# Mutants of a minibinder against a Nonomuraea luciferase domain-containing protein

A lone tyrosine stood out in the binding site of the target, a luciferase domain-containing protein from Nonomuraea. It lay on a largely helical surface, beside aliphatic side chains bordered by charged ones.

Target sequence: MARAVAELRSWPALAVSDTRRGLTFAVRGTEILRLTGHDEVQVRLTAPAIDRLQPYLRECDQVQACQDRAWVAVHVDATPDLELLLALASVAIKEHVA

Starting binder, 81 residues: MTKEDLIKIVASLLRDMGAPNITEKDAEKFVEDMARKYGFDLNDLEDRIKILITILVQRKKGKKYEDLEEEIEKLDKKSNN

This is the structural model for those sequences.
Amino acid sequence: MARAVAELRSWPALAVSDTRRGLTFAVRGTEILRLTGHDEVQVRLTAPAIDRLQPYLRECDQVQACQDRAWVAVHVDATPDLELLLALASVAIKEHVA
Amino acid sequence: MTKEDLIKIVASLLRDMGAPNITEKDAEKFVEDMARKYGFDLNDLEDRIKILITILVQRKKGKKYEDLEEEIEKLDKKSNN
């Protein structure tokens, strides 16, 4: 988790907030990343992006659906999981920068 | 995640999957072969994500490097005609 946080803090598109509920990252005032546990980051991919990736995300047990259909929860236990998280975060940024 | 980032990640994954001597050049070829056979564009971030997820899922199933090569060949049952 510390490596994920350090990498995300370095991204110029993200504004970081340290709230009582945990660390969040926003693009243009919209939260797109939430640290929600030891090994979990929620990512606001948006429903259209989730639909495009869903055949692949469905098979990936590191990524789970949230109640909010625009979000996914990513579990980060190892280096490949970190890279998946960072790639999904990049998709989320693109969806919110347009 | 750039194409270069993906190649490094894939090299590490393939080493864990029974090919400890895999080089980054070998992994680059593997990634290019996957992209060609699945119809992915390596310039597209979402397509690079699809490659990564595909390998992670196969690793979870206990597949090895040689199994991945065989599955790519089978998925290209249409064989590049």
């Amino acid at each position: 988790m510390a490596r994920a946080v350090a990498e995300l803090r370095s991204w110029p598109a993200l504004a970081v907030s340290d709230t009582r509920r945990g660390l969040t990252f926003a693009v243009r005032g919209t939260e797109i990343l939430r640290l929600t546990g030891h090994d979990e980051v929620q990512v606001r991919l948006t429903a259209p992006a989730i639909d495009r990736l869903q055949p692949y995300l469905r098979e990936c047990d590191q990524v789970q659906a949230c109640q909010d259909r625009a979000w996914v929860a990513v579990h980060v236990d190892a280096t490949p999981d970190l890279e998946l998280l960072l790639a999904l975060a990049s998709v989320a940024i693109k969806e919110h920068v347009a | 995640m750039t194409k270069e980032d993906l190649i490094k990640i894939v090299a590490s994954l393939l080493r864990d999957m029974g090919a400890p001597n895999i080089t980054e050049k070998d992994a680059e070829k593997f990634v290019e072969d996957m992209a060609r056979k699945y119809g992915f564009d390596l310039n597209d971030l979402e397509d690079r994500i699809k490659i990564l997820i595909t390998i992670l899922v196969q690793r979870k199933k206990g597949k090895k490097y040689e199994d991945l090569e065989e599955e790519i060949e089978k998925l290209d049952k249409k064989s590049n005609n």

All structures and binding outcomes were computational predictions, and none was measured.

The binder's third helix supplied most of the starting interface, meeting that tyrosine, target Y56, along with target L53, L84 and A87. Every mutation was made in the binder. Each mutant was built from and compared with the reference, the best design up to that point.

## 1. D67→N

Binder D67, in helix 4, had no persistent contact with the target. In silico, D67→N left affinity essentially unaltered, and the starting design remained the reference. The asparagine was equally uninvolved, suggesting that this charge mattered little to the interface.

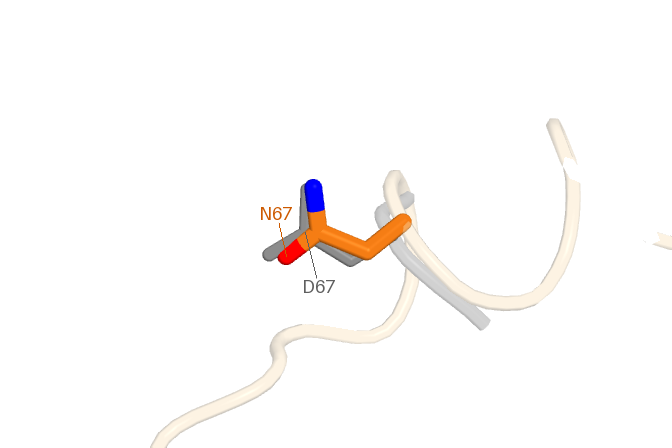
Binder D67→N, with the old side chain gray and the new one orange; target residues, blue in close-ups, were too distant to be drawn. Only one of the repeated predictions is pictured each time, with dashes for its possible hydrogen bonds; the discussion ignores those that don't recur across predictions.

## 2. T54→I and K63→V

Binder T54, in helix 3, grazed target Y56, while the binder's loop residue K63 had no lasting partner. Predicted binding was unaffected by T54→I with K63→V, and neither was kept. The isoleucine packed against target Y56 and the valine stayed free, but binder I49 lost target L88. The gain and loss in packing may have offset each other.

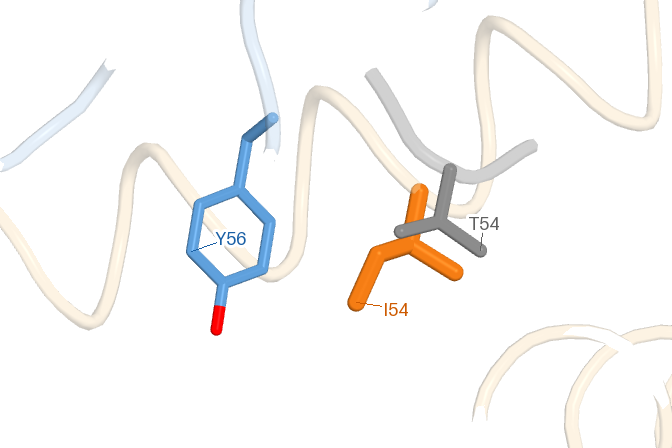
Binder T54→I beside target Y56.

## 3. S79→I

Binder S79, near the end of helix 4, made no stable contact with the target. S79→I produced much tighter predicted binding, and this mutant became the reference.

The isoleucine rested on target P55 and Y56. Elsewhere, binder L75 and K78 came against target E59, and binder K60 formed a salt bridge with target D81. Proline and tyrosine rings offer nonpolar surfaces that a small hydroxyl side chain covers poorly, so isoleucine probably anchored helix 4 and helped its neighbors engage.

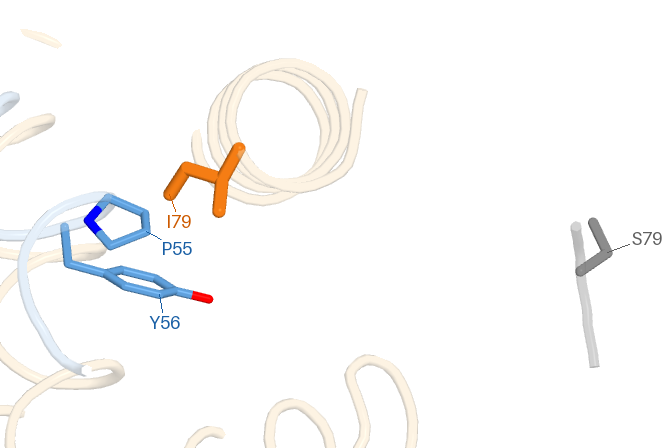
Binder S79→I with target P55 and Y56, the old binder superimposed on the new pose.

## 4. I79→H

Binder I79 covered target P55 and Y56 from helix 4. After I79→H, the computed affinity was far lower, so isoleucine stayed. Histidine held no steady contact, and helix 3 also lost packing, between binder I49 and target V91 and between binder L56 and target P80 and L84. Like serine, histidine was probably too polar for this patch, despite its greater size.

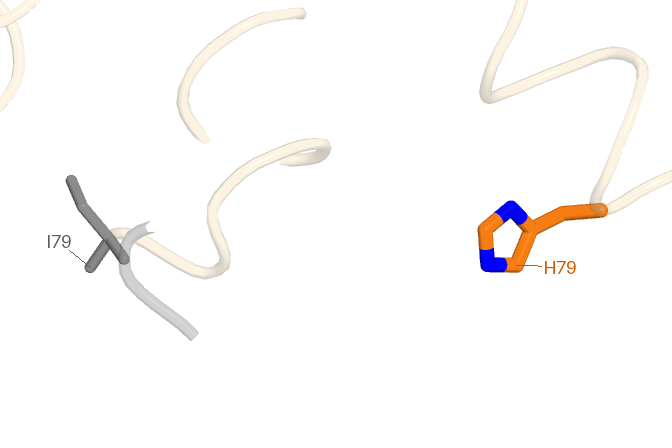
Binder I79→H, with the old binder superimposed on the new pose and no target residue near enough to draw.

## 5. V57→K

Binder V57, in helix 3, lay against target E59. With V57→K, modelled binding suffered greatly, and the reference was unchanged.

Lysine kept that packing and added a salt bridge to target E59, while binder L45 reached target K94. However, binder K60 left target D81 and Q62 for a bridge with target D61, and binder I49 lost target L88. The new ion pairs apparently failed to repay this rearrangement and the likely cost of stripping water from lysine.

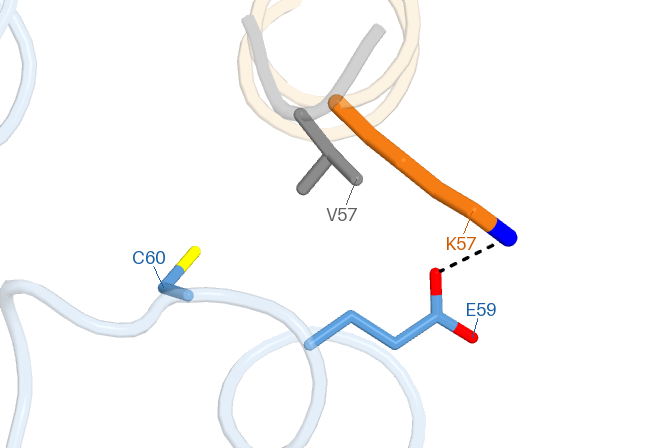
Binder V57→K with target E59 and C60.

## 6. E46→M and K50→Y

In helix 3, binder E46 touched target R52 and L53, forming a salt bridge with the arginine while lying near the like charge of target E95. Binder K50 leaned on target L53 and Y56. E46→M with K50→Y seemed to hurt predicted binding severely, and both were dropped.

No reliable pose emerged, leaving the new contacts unknown. Loss of the salt bridge or crowding by the new ring could have contributed, but the two effects could not be separated.

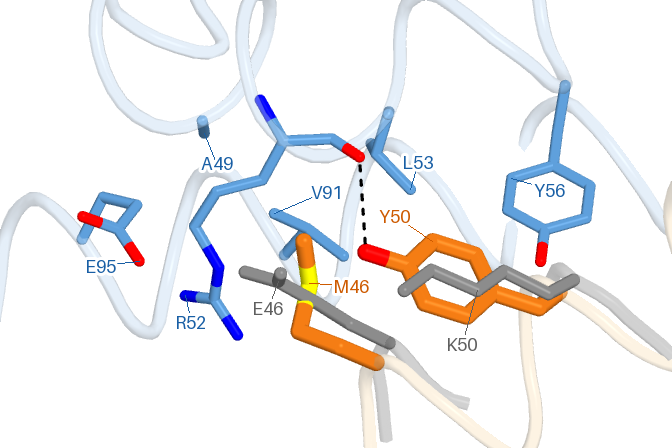
Binder E46→M and K50→Y among target residues including R52, L53, Y56 and E95.

## 7. L75→F

Binder L75, in helix 4, packed against target E59. In silico, L75→F raised affinity, and the mutation was carried forward.

Phenylalanine retained target E59 and extended to target Y56. Binder L45 gained target K94, although binder I49, L56 and K60 lost packing on target L88, L84 and Q62, respectively. Broader coverage of the tyrosine, one helical turn from binder I79, plausibly outweighed those losses.

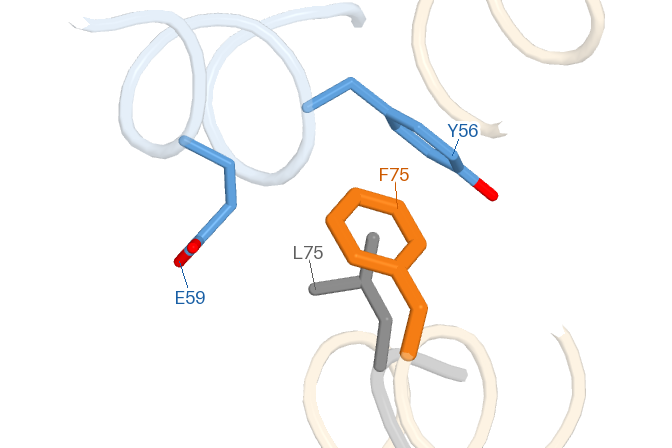
Binder L75→F with target Y56 and E59.

## 8. K50→W and K78→Y

Binder K50 contacted target L53 and Y56, while binder K78, in helix 4, lay along target E59 and formed a salt bridge with it. Predicted binding was sharply diminished by K50→W with K78→Y, and the reference stood.

The complex could not be modelled with confidence. As in mutant 6, an aromatic residue at binder position 50 had accompanied the removal of a salt bridge, so either bulk or lost charge pairing might have been responsible.

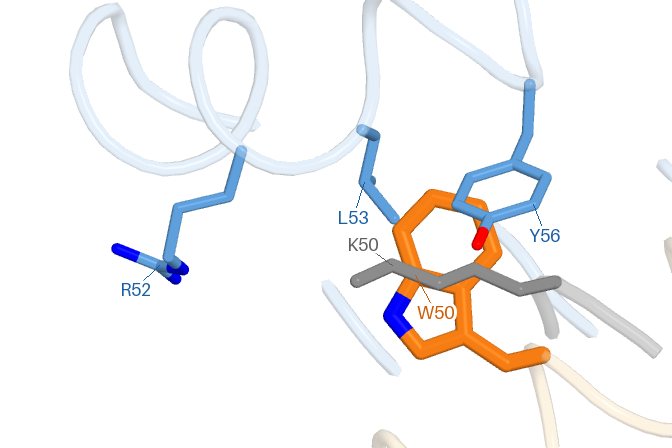
Binder K50→W with target R52, L53 and Y56.

## 9. I49→V and L56→I

Along helix 3, binder I49 touched target A87 and V91, and binder L56 touched target P80. Together, I49→V and L56→I produced tighter computed binding, and both entered the reference.

The shorter valine retained only target A87, whereas the new isoleucine reached target L84 as well as P80. These changes in size and branching may have seated the helix better while preserving its hydrophobic character. Neither was tested alone, so the gain could be assigned only to the pair.

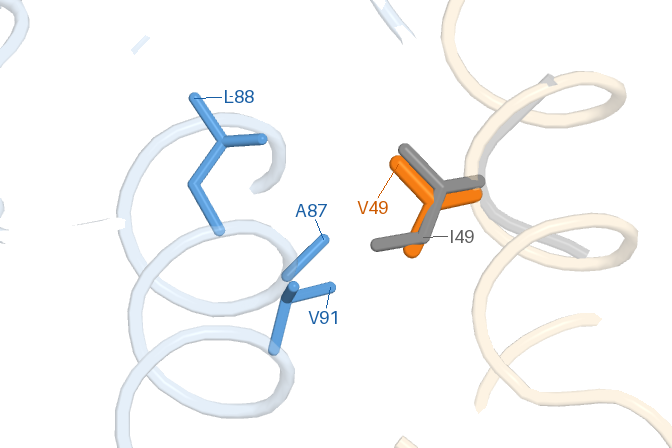
Binder I49→V with target A87, L88 and V91.

## 10. I53→M

Binder I53, in the middle of helix 3, met target Y56, C60 and L84. After I53→M, the expected affinity was about the same, and isoleucine was retained. Methionine kept those partners and added target L53 and L57, while binder V57 gained target C60. The cost of ordering a more flexible side chain may have cancelled the extra packing.

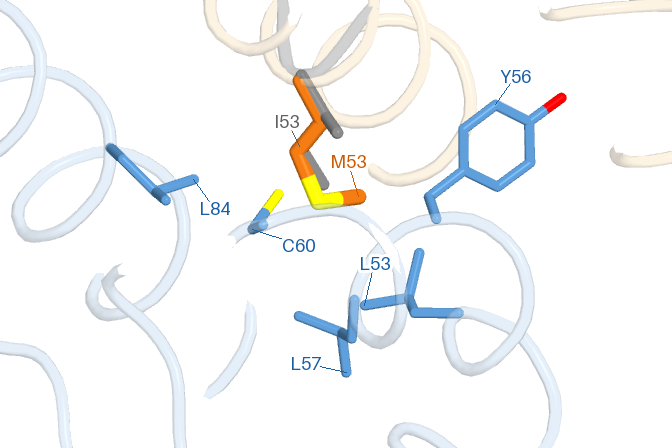
Binder I53→M with target L53, Y56, L57, C60 and L84.

## 11. I9→K and F75→R

Binder I9, in helix 1, rested on target E83, and binder F75 covered target Y56 and E59. With I9→K and F75→R, predicted binding suffered heavily, and neither was adopted.

The lysine added a salt bridge to target E83, but the arginine found no stable partner, and binder K78 lost target E59 altogether. Binder K60 switched its bridge from target D81 to D61, and binder R59 reached target P80. Loosening of helix 4 was a likely cause, although the mutations were not tested separately.

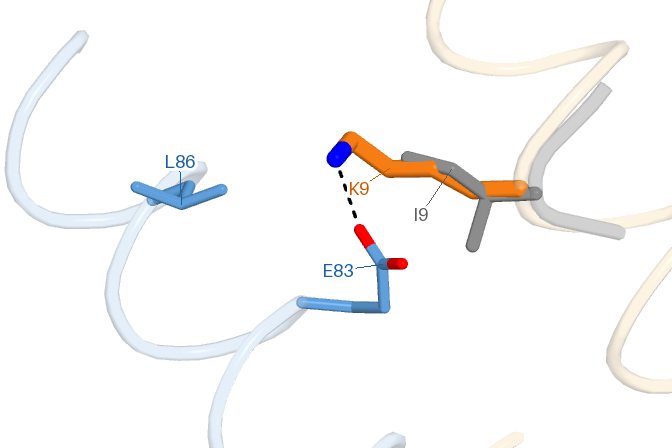
Binder I9→K with target E83 and L86.

## 12. K60→D

Binder K60, late in helix 3, formed a salt bridge with target D81. K60→D seemed to hurt modelled binding and was not kept. Aspartate made a hydrogen bond to target Q62 in place of the bridge. Binder I56 lost target L84, while binder R59 gained target P80. A negative charge probably suited this acidic edge of the site poorly.

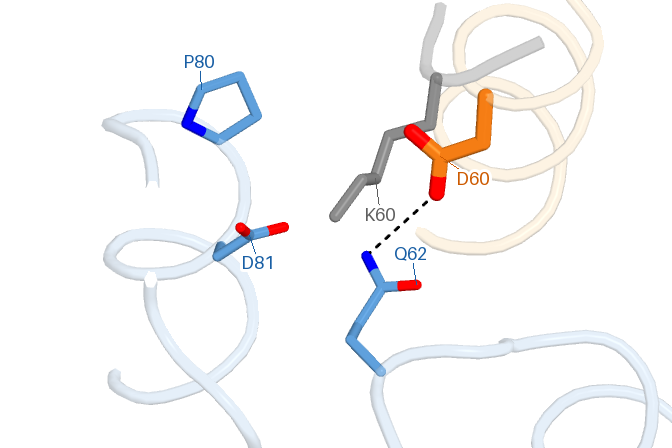
Binder K60→D with target Q62, P80 and D81.

## 13. K60→R

The same binder lysine, paired with target D81, was next replaced by arginine. In silico, K60→R did not appreciably alter affinity, so lysine remained. Arginine bridged target D61 and D81 and packed against target D61 and Q62, and binder R59 again met target P80. Taken with the aspartate result, this suggested that positive charge mattered more here than additional partners.

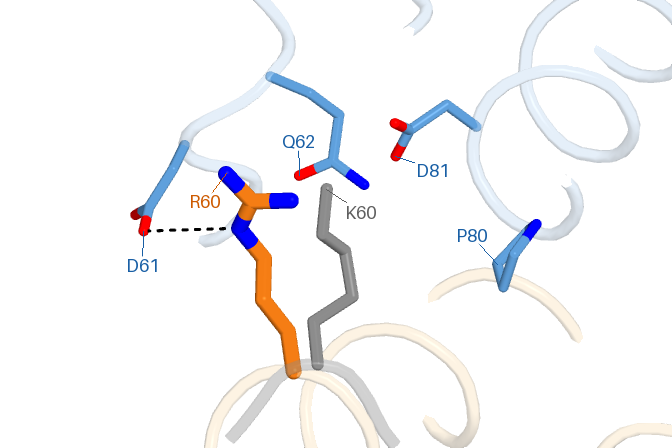
Binder K60→R with target D61, Q62, P80 and D81.

## 14. V49→L and I53→K

Binder V49 sat on target A87, and binder I53 on target Y56, C60 and L84. Computed binding was greatly diminished by V49→L with I53→K, and the pair was discarded. No trustworthy bound arrangement was obtained. Burying lysine among nonpolar residues would probably be costly, but the larger leucine might also have disturbed the fit of helix 3.

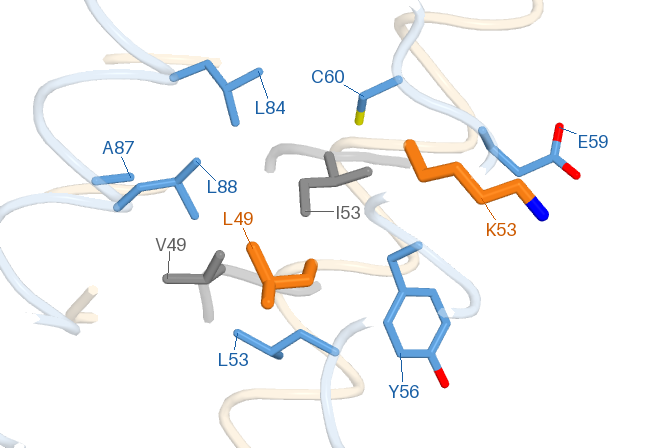
Binder V49→L and I53→K among target residues including Y56, C60, L84 and A87.

## 15. M1→S and K50→L

Binder M1, in the terminal loop, touched target A87 and made a backbone hydrogen bond to target S90. Binder K50 lay across target L53 and Y56. M1→S with K50→L produced essentially unaltered predicted binding, and the reference was kept.

Serine only brushed target S90, leucine preserved both partners of the lysine, and binder I53 lost target C60. Unless opposing effects cancelled, the methionine was dispensable and the lysine contributed mainly through its aliphatic stem.

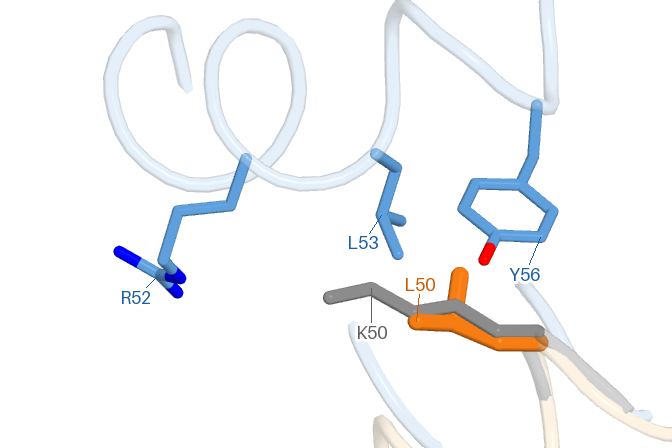
Binder K50→L with target R52, L53 and Y56.

## 16. I53→W

Binder I53 occupied the patch formed by target Y56, C60 and L84. After I53→W, the predicted affinity was lower, and isoleucine again stayed.

Tryptophan kept those contacts, added target L57, V63 and L88, and made a hydrogen bond to the backbone of target Y56. Meanwhile, binder L13 lost target P80 and binder F40 lost target Y56. The rigid ring may have wedged other parts of the binder away, whereas flexible methionine had been accommodated.

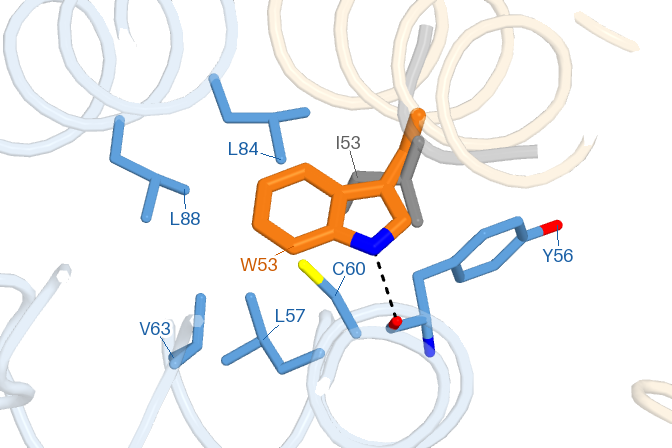
Binder I53→W with target Y56, L57, C60, V63, L84 and L88.

## 17. D26→E and V57→K

Binder D26, in helix 2, had no regular target partner, and binder V57 abutted target E59. D26→E with V57→K seemed to hurt computed binding badly, and neither was retained.

The glutamate stayed unengaged, and lysine again bridged to target E59. Binder K60 lost its bridge to target D81, binder I56 lost target L84, and binder F75 lost target Y56. Because V57→K alone had behaved similarly in mutant 5, it was the probable cause.

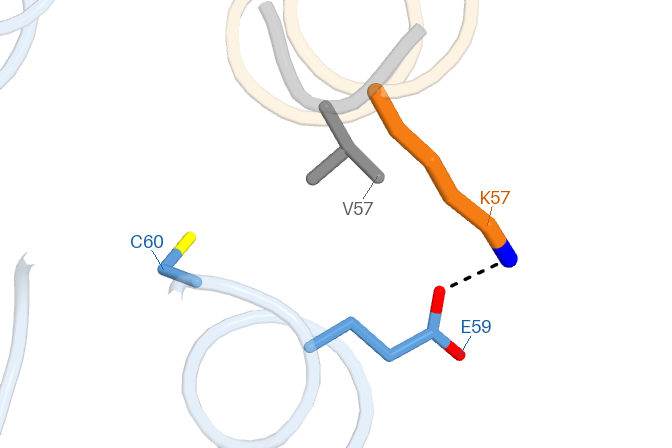
Binder V57→K beside target E59 and C60.

## 18. T54→V

Binder T54, in helix 3, made only glancing contact with target Y56. Predicted binding seemed indifferent to T54→V, and threonine was kept. Valine, with a methyl in place of the hydroxyl, packed against the tyrosine, and binder R59 gained target P80. As with isoleucine in mutant 2, closer packing brought no evident benefit, and the contacts did not explain why.

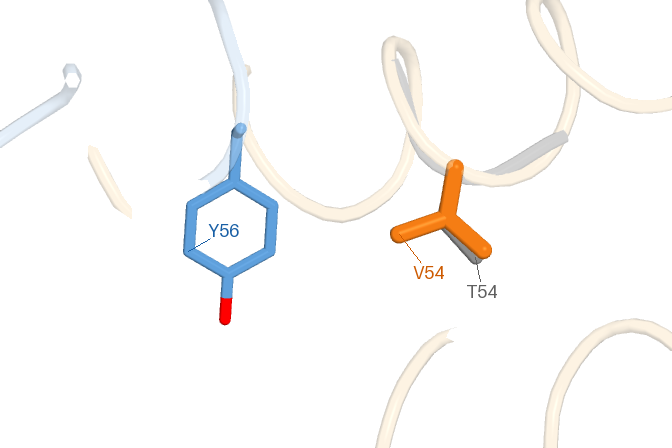
Binder T54→V beside target Y56.

## The resulting design and the target's preferences

The best design was mutant 9, which carried I49→V, L56→I, L75→F and S79→I. It was predicted to bind far better than the starting design, and its interface was modelled with confidence.

Final sequence: MTKEDLIKIVASLLRDMGAPNITEKDAEKFVEDMARKYGFDLNDLEDRVKILITIIVQRKKGKKYEDLEEEIEKFDKKINN

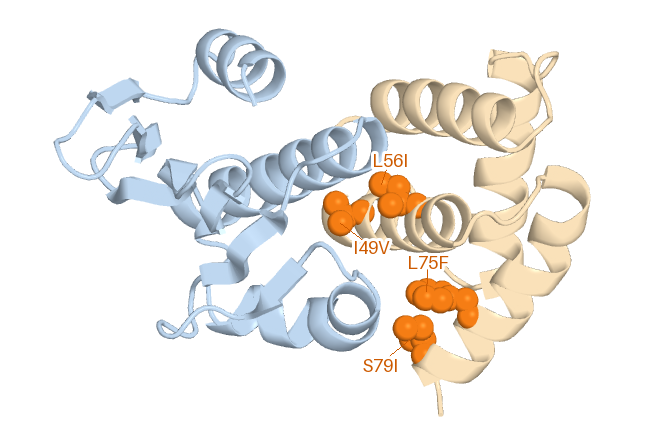
The whole final complex, with the target pale blue, the binder pale orange and the side chains that differ from the start shown as orange spheres.

The predictions favored a helix 3 with medium-sized aliphatic side chains. Binder L45, V49, I53 and I56 covered the surface running from target V91 through A87 and L84 to P80, and binder position 50 accepted lysine or leucine against target L53 and Y56. The clearest individual gains came from hydrophobic residues on helix 4, with binder I79 on target P55 and Y56 and binder F75 on target Y56 and E59. Around this core, binder E46, K60 and K78 paired with target R52, D81 and E59, respectively, though only position 60 was shown separately to prefer its charge.

The predictions disfavored serine or histidine at binder position 79, lysine at 57, aspartate at 60 and tryptophan at 53. Aromatic residues at 50, lysine at 53 and arginine at 75 were also suspect, but appeared only in double mutants. Overall, the modelled target favored well-fitted nonpolar coverage around its tyrosine, with the existing salt bridges intact, over extra bulk or new charges in the core.